The target was a ParB family protein from Nostocaceae, possibly a single domain of it: MALATLSSKTLKISEQEAARERITATEQVLKENLTVPETRDLIKNIKARYLIQESSESKEIKAVLQKVSSGLSEATLANASREQLQSLQAILVQKLDEISKLIG

The starting design was a minibinder of 94 residues: SLYARLLAELERKLDALLPYADRVVRSPAVRAKGRSVAPKLLASSKTPESTRDNIRMVDLLRRLIDNIAAAAAAGDEDRTRENEEKFGIILDQH

Predicted complex (target, then binder):
Amino acid sequence: MALATLSSKTLKISEQEAARERITATEQVLKENLTVPETRDLIKNIKARYLIQESSESKEIKAVLQKVSSGLSEATLANASREQLQSLQAILVQKLDEISKLIG
Amino acid sequence: SLYARLLAELERKLDALLPYADRVVRSPAVRAKGRSVAPKLLASSKTPESTRDNIRMVDLLRRLIDNIAAAAAAGDEDRTRENEEKFGIILDQH
């Protein structure tokens, strides 16, 4: 079974980042004189790292973004009372502040 | 041979990147010594970042081919075959 390539499509990252992973892997093979099995394991481990990271982190944030988008739809907001909108506004301001602190 | 064709292709790729190199890389004396021009190309501040990545990868592929040639010159068939397989694995990533 052929191993998947370290491409932007396979790793779900930018082409520049994928190119850097390919370069780093090749440097390690040369620097450490990796064997064929070790070279295959290196490629497999790099791919596994990004697939695990994408599936856990990306999936969770993507689901949150979809819930926020659908929950804050124009129709939903149009049916909300003034008091409900003021409460929502306060919550959103607080969350934006929390996000700003994480971004730094 | 396949090895000679691959080396010629890699050298043509490095030559195509010469517009981003300093004057030393264009020197006939450097090329006549059989040295890689990649270190001089990577040292130039005029080379765009994406082009630097391409130059670095071409140079790394050249090193892998040099390892194949060295093992073959030593008559080490097992190491030659191993180095050829390593090269193939890395090449498939591109």

The site centred on a target helix bearing I23, T26 and L30, bordered by the charged R20, R22 and E27. Binder helix 3 lay against this surface, while helix 4 reached the target's V36, T39, R40 and I43 and its loops at L6 and N33. None of the binders described here was made or assayed; structures and binding effects alike are predictions.

The first candidate carried M57F, in helix 3, where methionine had rested against the target's R22 and I23. The edit was a predicted loss for binding. No reliable bound arrangement emerged, perhaps because a rigid ring could not fit where the flexible chain had lain. The starting design remained the incumbent, the best so far and the basis for the next candidate.

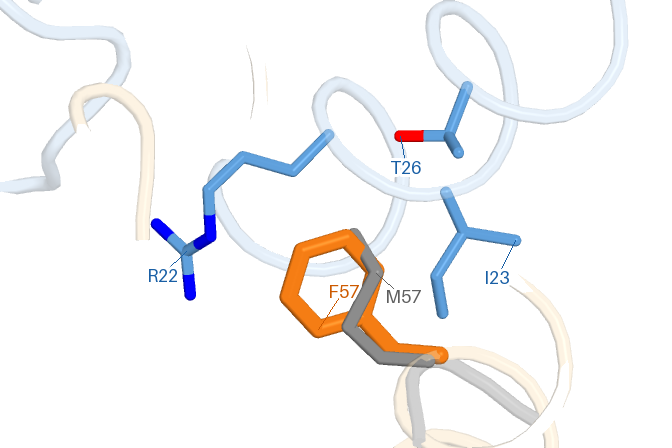
M57F, with the old side chain gray, the new one orange, and target residues R22, I23 and T26 blue. Each close-up shows one of several predicted models, with close polar atoms joined by dashes; the text counts only contacts that most of the models share.

A21S/G34V/H94F changed two residues without steady target contacts, in helices 1 and 2, and the terminal histidine, which lay against the target's R22 and hydrogen-bonded to it. The combination seemed to enhance predicted affinity greatly and became the incumbent. F94 kept the packing without the hydrogen bond, while S21 and V34 stayed out of steady contact. The binder's L64 also gained the target's T26, and its E82 the target's V36. Closer seating may explain the gain, but no single edit could be credited.

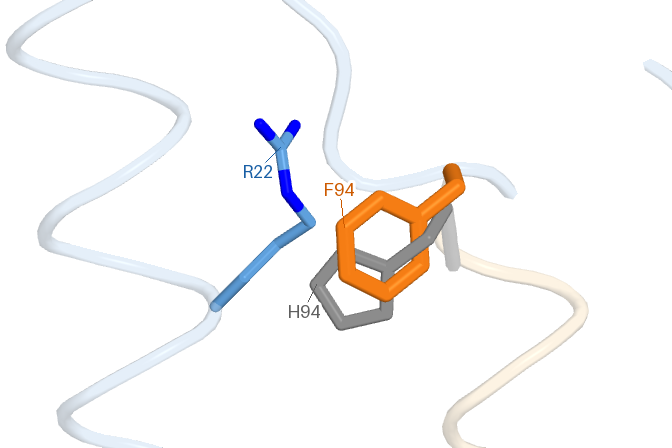
H94F beside the target's R22.

E85Q altered a helix 4 glutamate that touched the target's V36 and formed a salt bridge with R40. Once it was introduced, the modelled interaction persisted essentially unaltered. Glutamine kept only the V36 contact, suggesting that the bridge contributed little. As with any tie, the incumbent stayed.

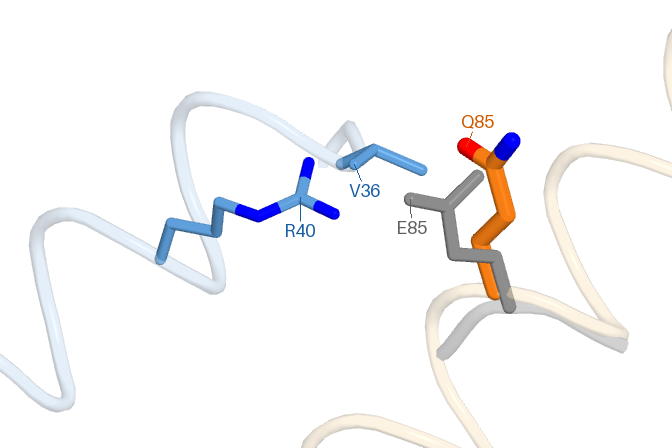
E85Q with the target's V36 and R40.

F94M replaced the terminal ring lying against the target's R22. It was binding-neutral in the prediction. Methionine only grazed R22, so close aromatic packing there appeared dispensable.

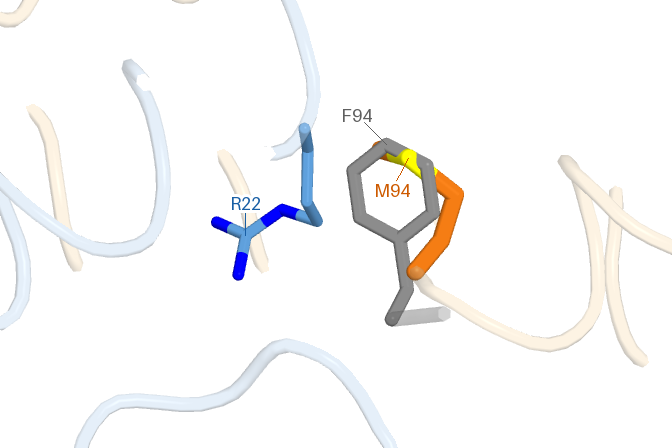
F94M near the target's R22.

I89A shortened a helix 4 side chain in contact with the target's T39 and R40. It seemed to leave computed affinity intact. Alanine just brushed T39 and I43, but other changes may have compensated, including new hydrogen bonds from the binder's E49 and Q93 to the target's Q16 and K47, respectively.

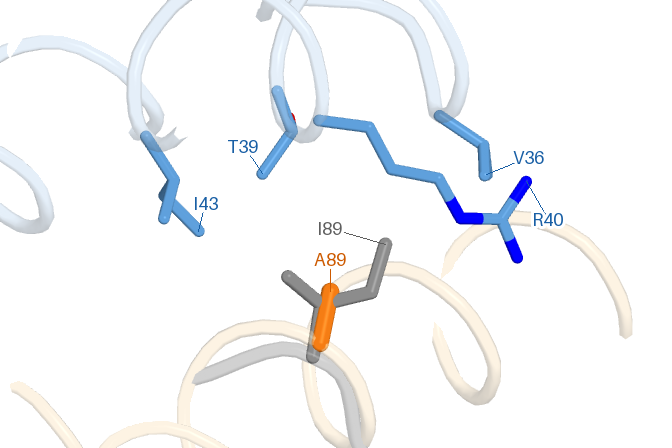
I89A among target residues V36, T39, R40 and I43.

L60I reshaped the helix 3 leucine seated among the target's I23, T26, E27 and L30. With this edit, the predicted interaction weakened sharply. The binder could no longer be placed with confidence. Isoleucine matches leucine in size but branches nearer the backbone, so shape was the likely difficulty.

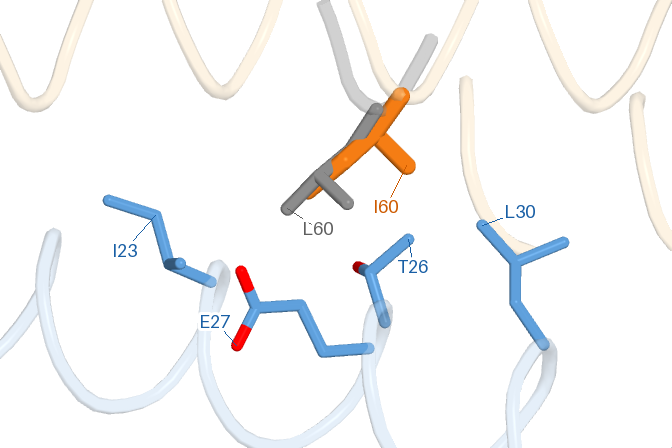
L60I facing the target's I23, T26, E27 and L30.

R56M/K86M/F94V changed three contacts: R56 in helix 3 paired with the target's E27; K86 in helix 4 touched the target's V36 and hydrogen-bonded to N33 and the L34 backbone; and F94 met the target's R22. The set was a predicted loss for binding. The binder shifted, with M56 against E27, M86 against the target's M1, L3, T26 and V29, and V94 disengaged. Its D53 and M57 also lost some packing. The lysine's hydrogen bonds may have held the original alignment, though that edit was not isolated.

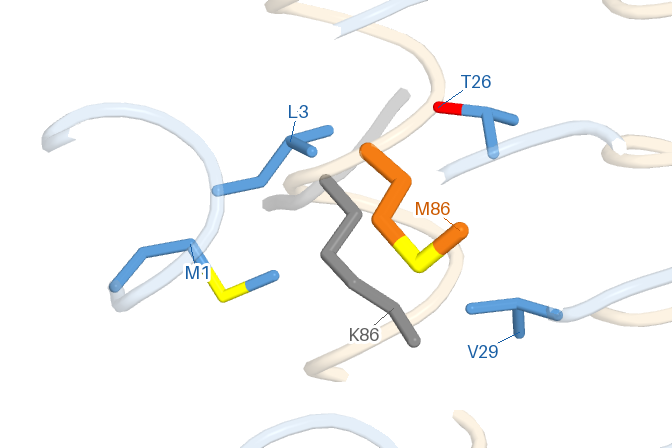
K86M with the target's M1, L3, T26 and V29, the old binder laid onto the new pose.

S44L/L60I/E85W combined edits at a helix 2 serine touching the target's E15, the central leucine, and the glutamate beside the target's V36 and R40. It seemed to diminish predicted affinity severely. No dependable complex was found. L60I had done as much alone, so little could be learned about its companions.

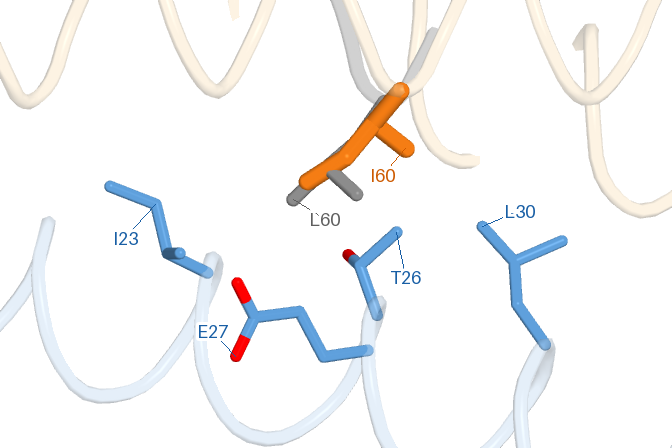
L60I amid target residues I23, T26, E27 and L30.

R56Q removed the charge that paired with the target's E27. After the exchange, the computed interaction remained much the same. Glutamine hydrogen-bonded to E27 and leaned on I23, apparently an adequate substitute for the salt bridge.

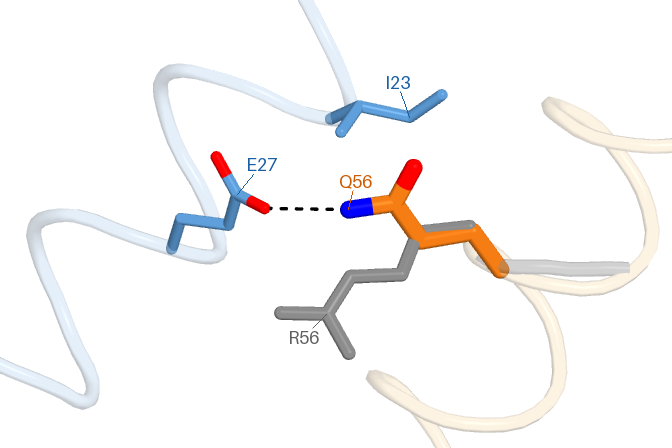
R56Q with the target's I23 and E27.

L60E put an acid where leucine met the target's I23, T26, E27 and L30. It was a large predicted loss for binding. The bound geometry became uncertain, plausibly because a carboxylate would have to shed water against a mostly nonpolar patch, beside the like charge of E27.

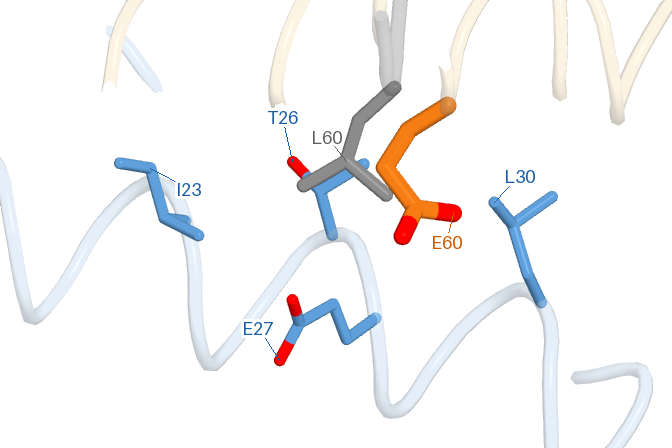
L60E opposite the target's I23, T26, E27 and L30.

E85R reversed the charge of the residue touching the target's V36 and paired with R40. Expected affinity seemed unaffected. Arginine retained the V36 contact, and the binder's E82 reached the target's T35. The salt bridge again appeared unnecessary, as solvent-exposed ion pairs often are.

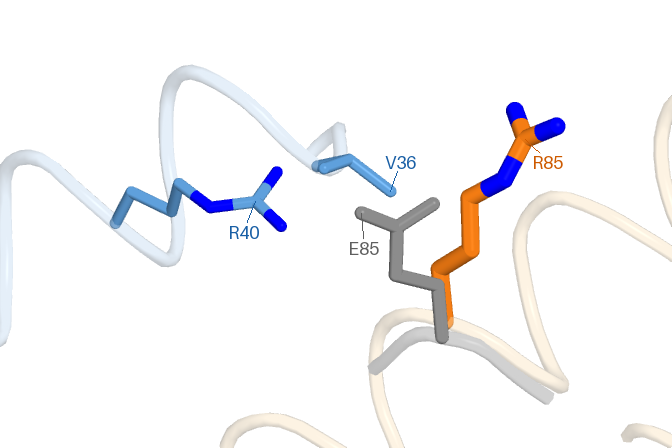
E85R beside the target's V36 and R40.

R56L gave the partner of the target's E27 a purely nonpolar side chain. With leucine in place, the modelled interaction held steady. L56 lay against the target's I23, suggesting that nonpolar contact could stand in for the polar link.

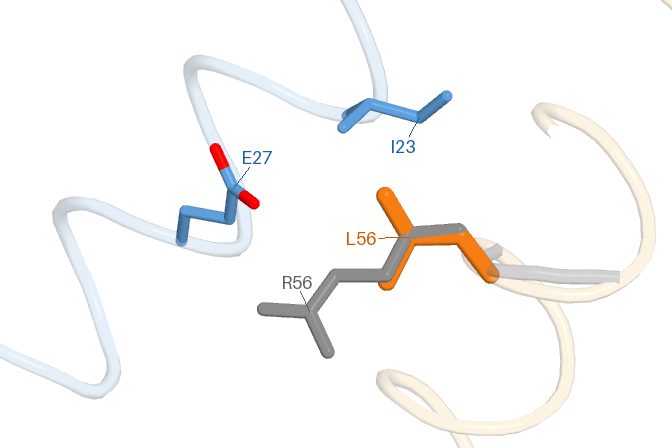
R56L near the target's I23 and E27.

N67H/I90Y/D92E altered N67 in helix 3, which skimmed the target's L30, and two helix 4 residues: I90, set against the target's T26, and D92, only just reaching its T5. Together they were a heavy predicted loss for binding. No trustworthy placement resulted. Crowding by the larger tyrosine was a plausible cause, but the edits were never separated.

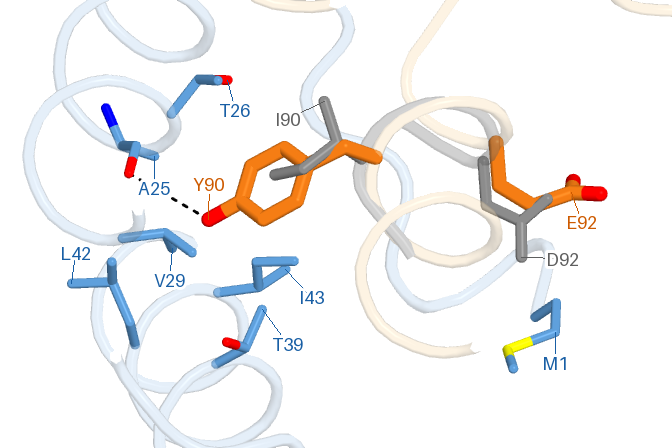
I90Y and D92E with target residues including T26, V29, T39 and I43.

D53K/E82R/E85K made three acidic residues basic. D53, in helix 3, had nestled against the target's R20 and I23 and formed a salt bridge with R20; in helix 4, E82 and E85 touched the target's V36, and E85 paired with its R40. Predicted affinity seemed to fall steeply. The complex was poorly defined, possibly through repulsion from the target's arginines. Since E85R had been tolerated, suspicion fell on the other two edits or the accumulated charge.

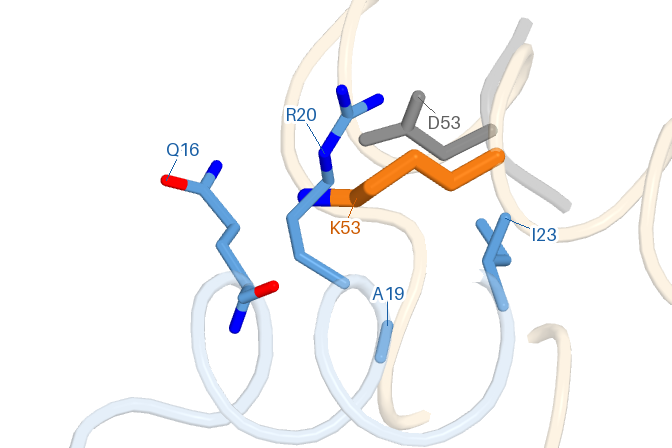
D53K with the target's Q16, A19, R20 and I23, the candidate laid onto the earlier design's pose.

Q93Y replaced a helix 4 glutamine that touched the target's L6, R22 and I43 and hydrogen-bonded to the L6 backbone through both main chain and side chain. Once it was introduced, the predicted interaction weakened. Tyrosine kept the same neighbours but lost those hydrogen bonds, which had probably secured the target's loop.

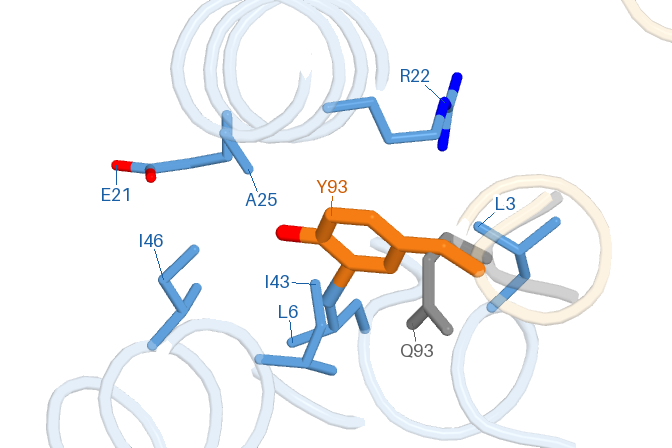
Q93Y with target residues including L6, R22 and I43.

L64F enlarged a helix 3 residue resting on the target's T26 and L30. It was a predicted gain for binding, and this candidate became the incumbent. The ring kept both contacts and added V29, probably covering the nonpolar surface more fully. Elsewhere, the binder's E49, R56 and K86 gained contacts with the target's Q16, I23 and T35, respectively, while its E82 left the target's V36.

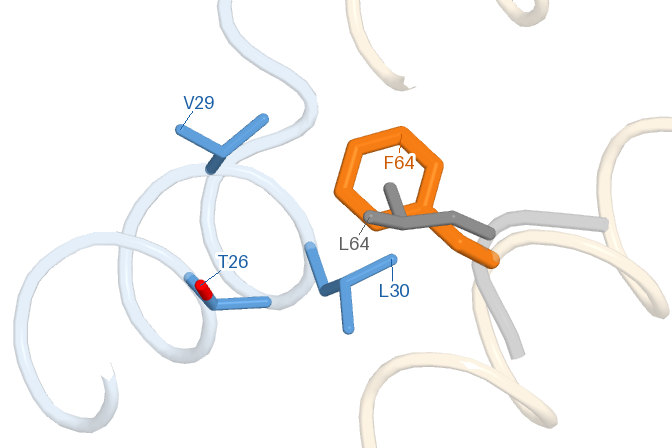
L64F against the target's T26, V29 and L30.

S50A removed a hydroxyl from a helix 3 position with no lasting target contact. It seemed to leave predicted affinity intact. Alanine likewise made none, which probably explained the tie; a new hydrogen bond from the binder's Q93 to the target's K47 brought no evident benefit.

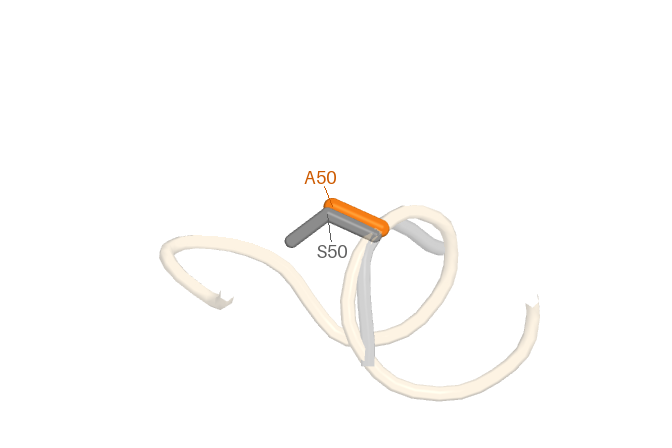
S50A, with no target residue close enough to be drawn.

E49Q/F64M/Q93R changed a helix 3 glutamate bonded to the target's Q16 and R20, the ring covering the target's T26, V29 and L30, and the glutamine holding its L6 backbone. With all three introduced, the computed interaction weakened. Q49 scarcely reached R20, and M64 missed V29. R93 exchanged the L6 hydrogen bonds for a backbone hydrogen bond with R22 and brought its positive charge near the target's K47. Any of these changes could have contributed.

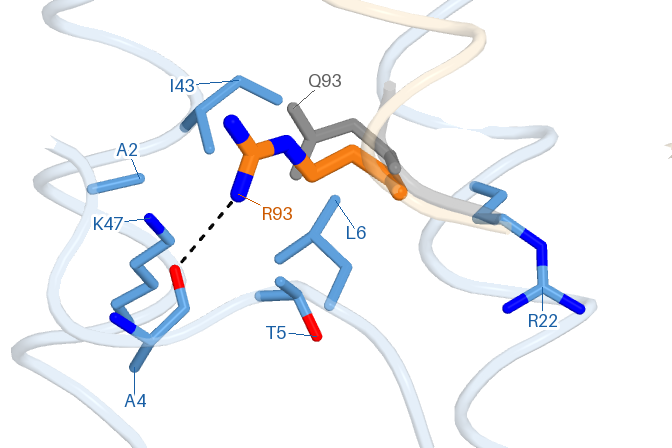
Q93R with target residues including L6, R22, I43 and K47.

P39A/S45A/R56T altered two positions lacking steady target contact, in helix 2 and a loop, and the arginine that touched the target's I23 and paired with E27. The set was predicted to be binding-neutral. The alanines stayed out of contact and threonine kept only I23, again suggesting that the E27 bridge was optional.

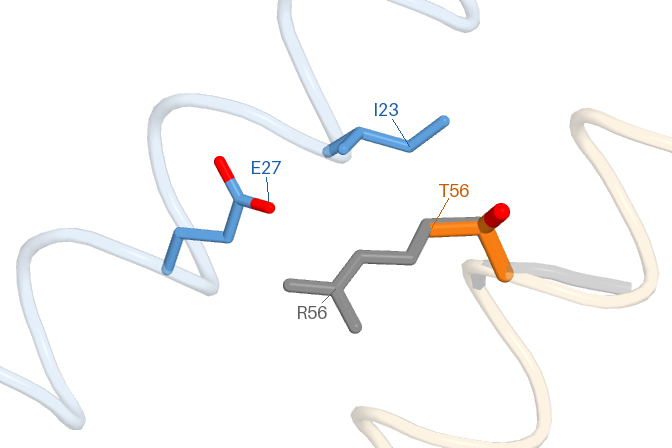
R56T beside the target's I23 and E27.

The best design overall carried A21S/G34V/L64F/H94F and was predicted to bind far better than the start, with a confidently modelled interface: SLYARLLAELERKLDALLPYSDRVVRSPAVRAKVRSVAPKLLASSKTPESTRDNIRMVDLLRRFIDNIAAAAAAGDEDRTRENEEKFGIILDQF

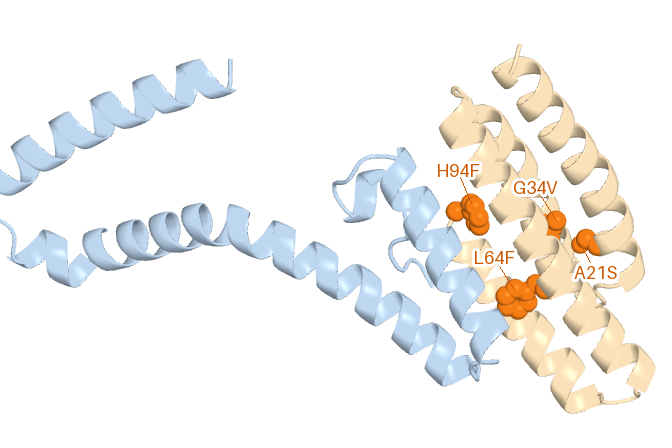
The final complex, with the target pale blue, the binder pale orange, and side chains that differ from the start as orange spheres.

The predictions favored a binder that covered the target's I23, T26, V29 and L30 with well-fitted nonpolar side chains from helix 3: methionine rather than phenylalanine at 57, leucine rather than isoleucine or glutamate at 60, and phenylalanine over leucine at 64. Around this core, they favored glutamine at binder position 93, hydrogen-bonded to the target's L6 backbone. Evidence from combined edits, and therefore less certain, supported keeping the binder's acidic E49 and D53 near the target's R20, its K86 at the target's N33 loop, and its I90 against the target's T26.

Binder positions 56 and 85 tolerated the loss of their salt bridges, 89 accepted alanine, and 94 served about equally with phenylalanine or methionine. What the predictions disfavored most was altered branching or a negative charge at 60, followed among single edits by an aromatic ring at 57 or 93. They also weighed heavily against the combination containing tyrosine at 90, and against making positions 53, 82 and 85 basic together opposite this arginine-rich site.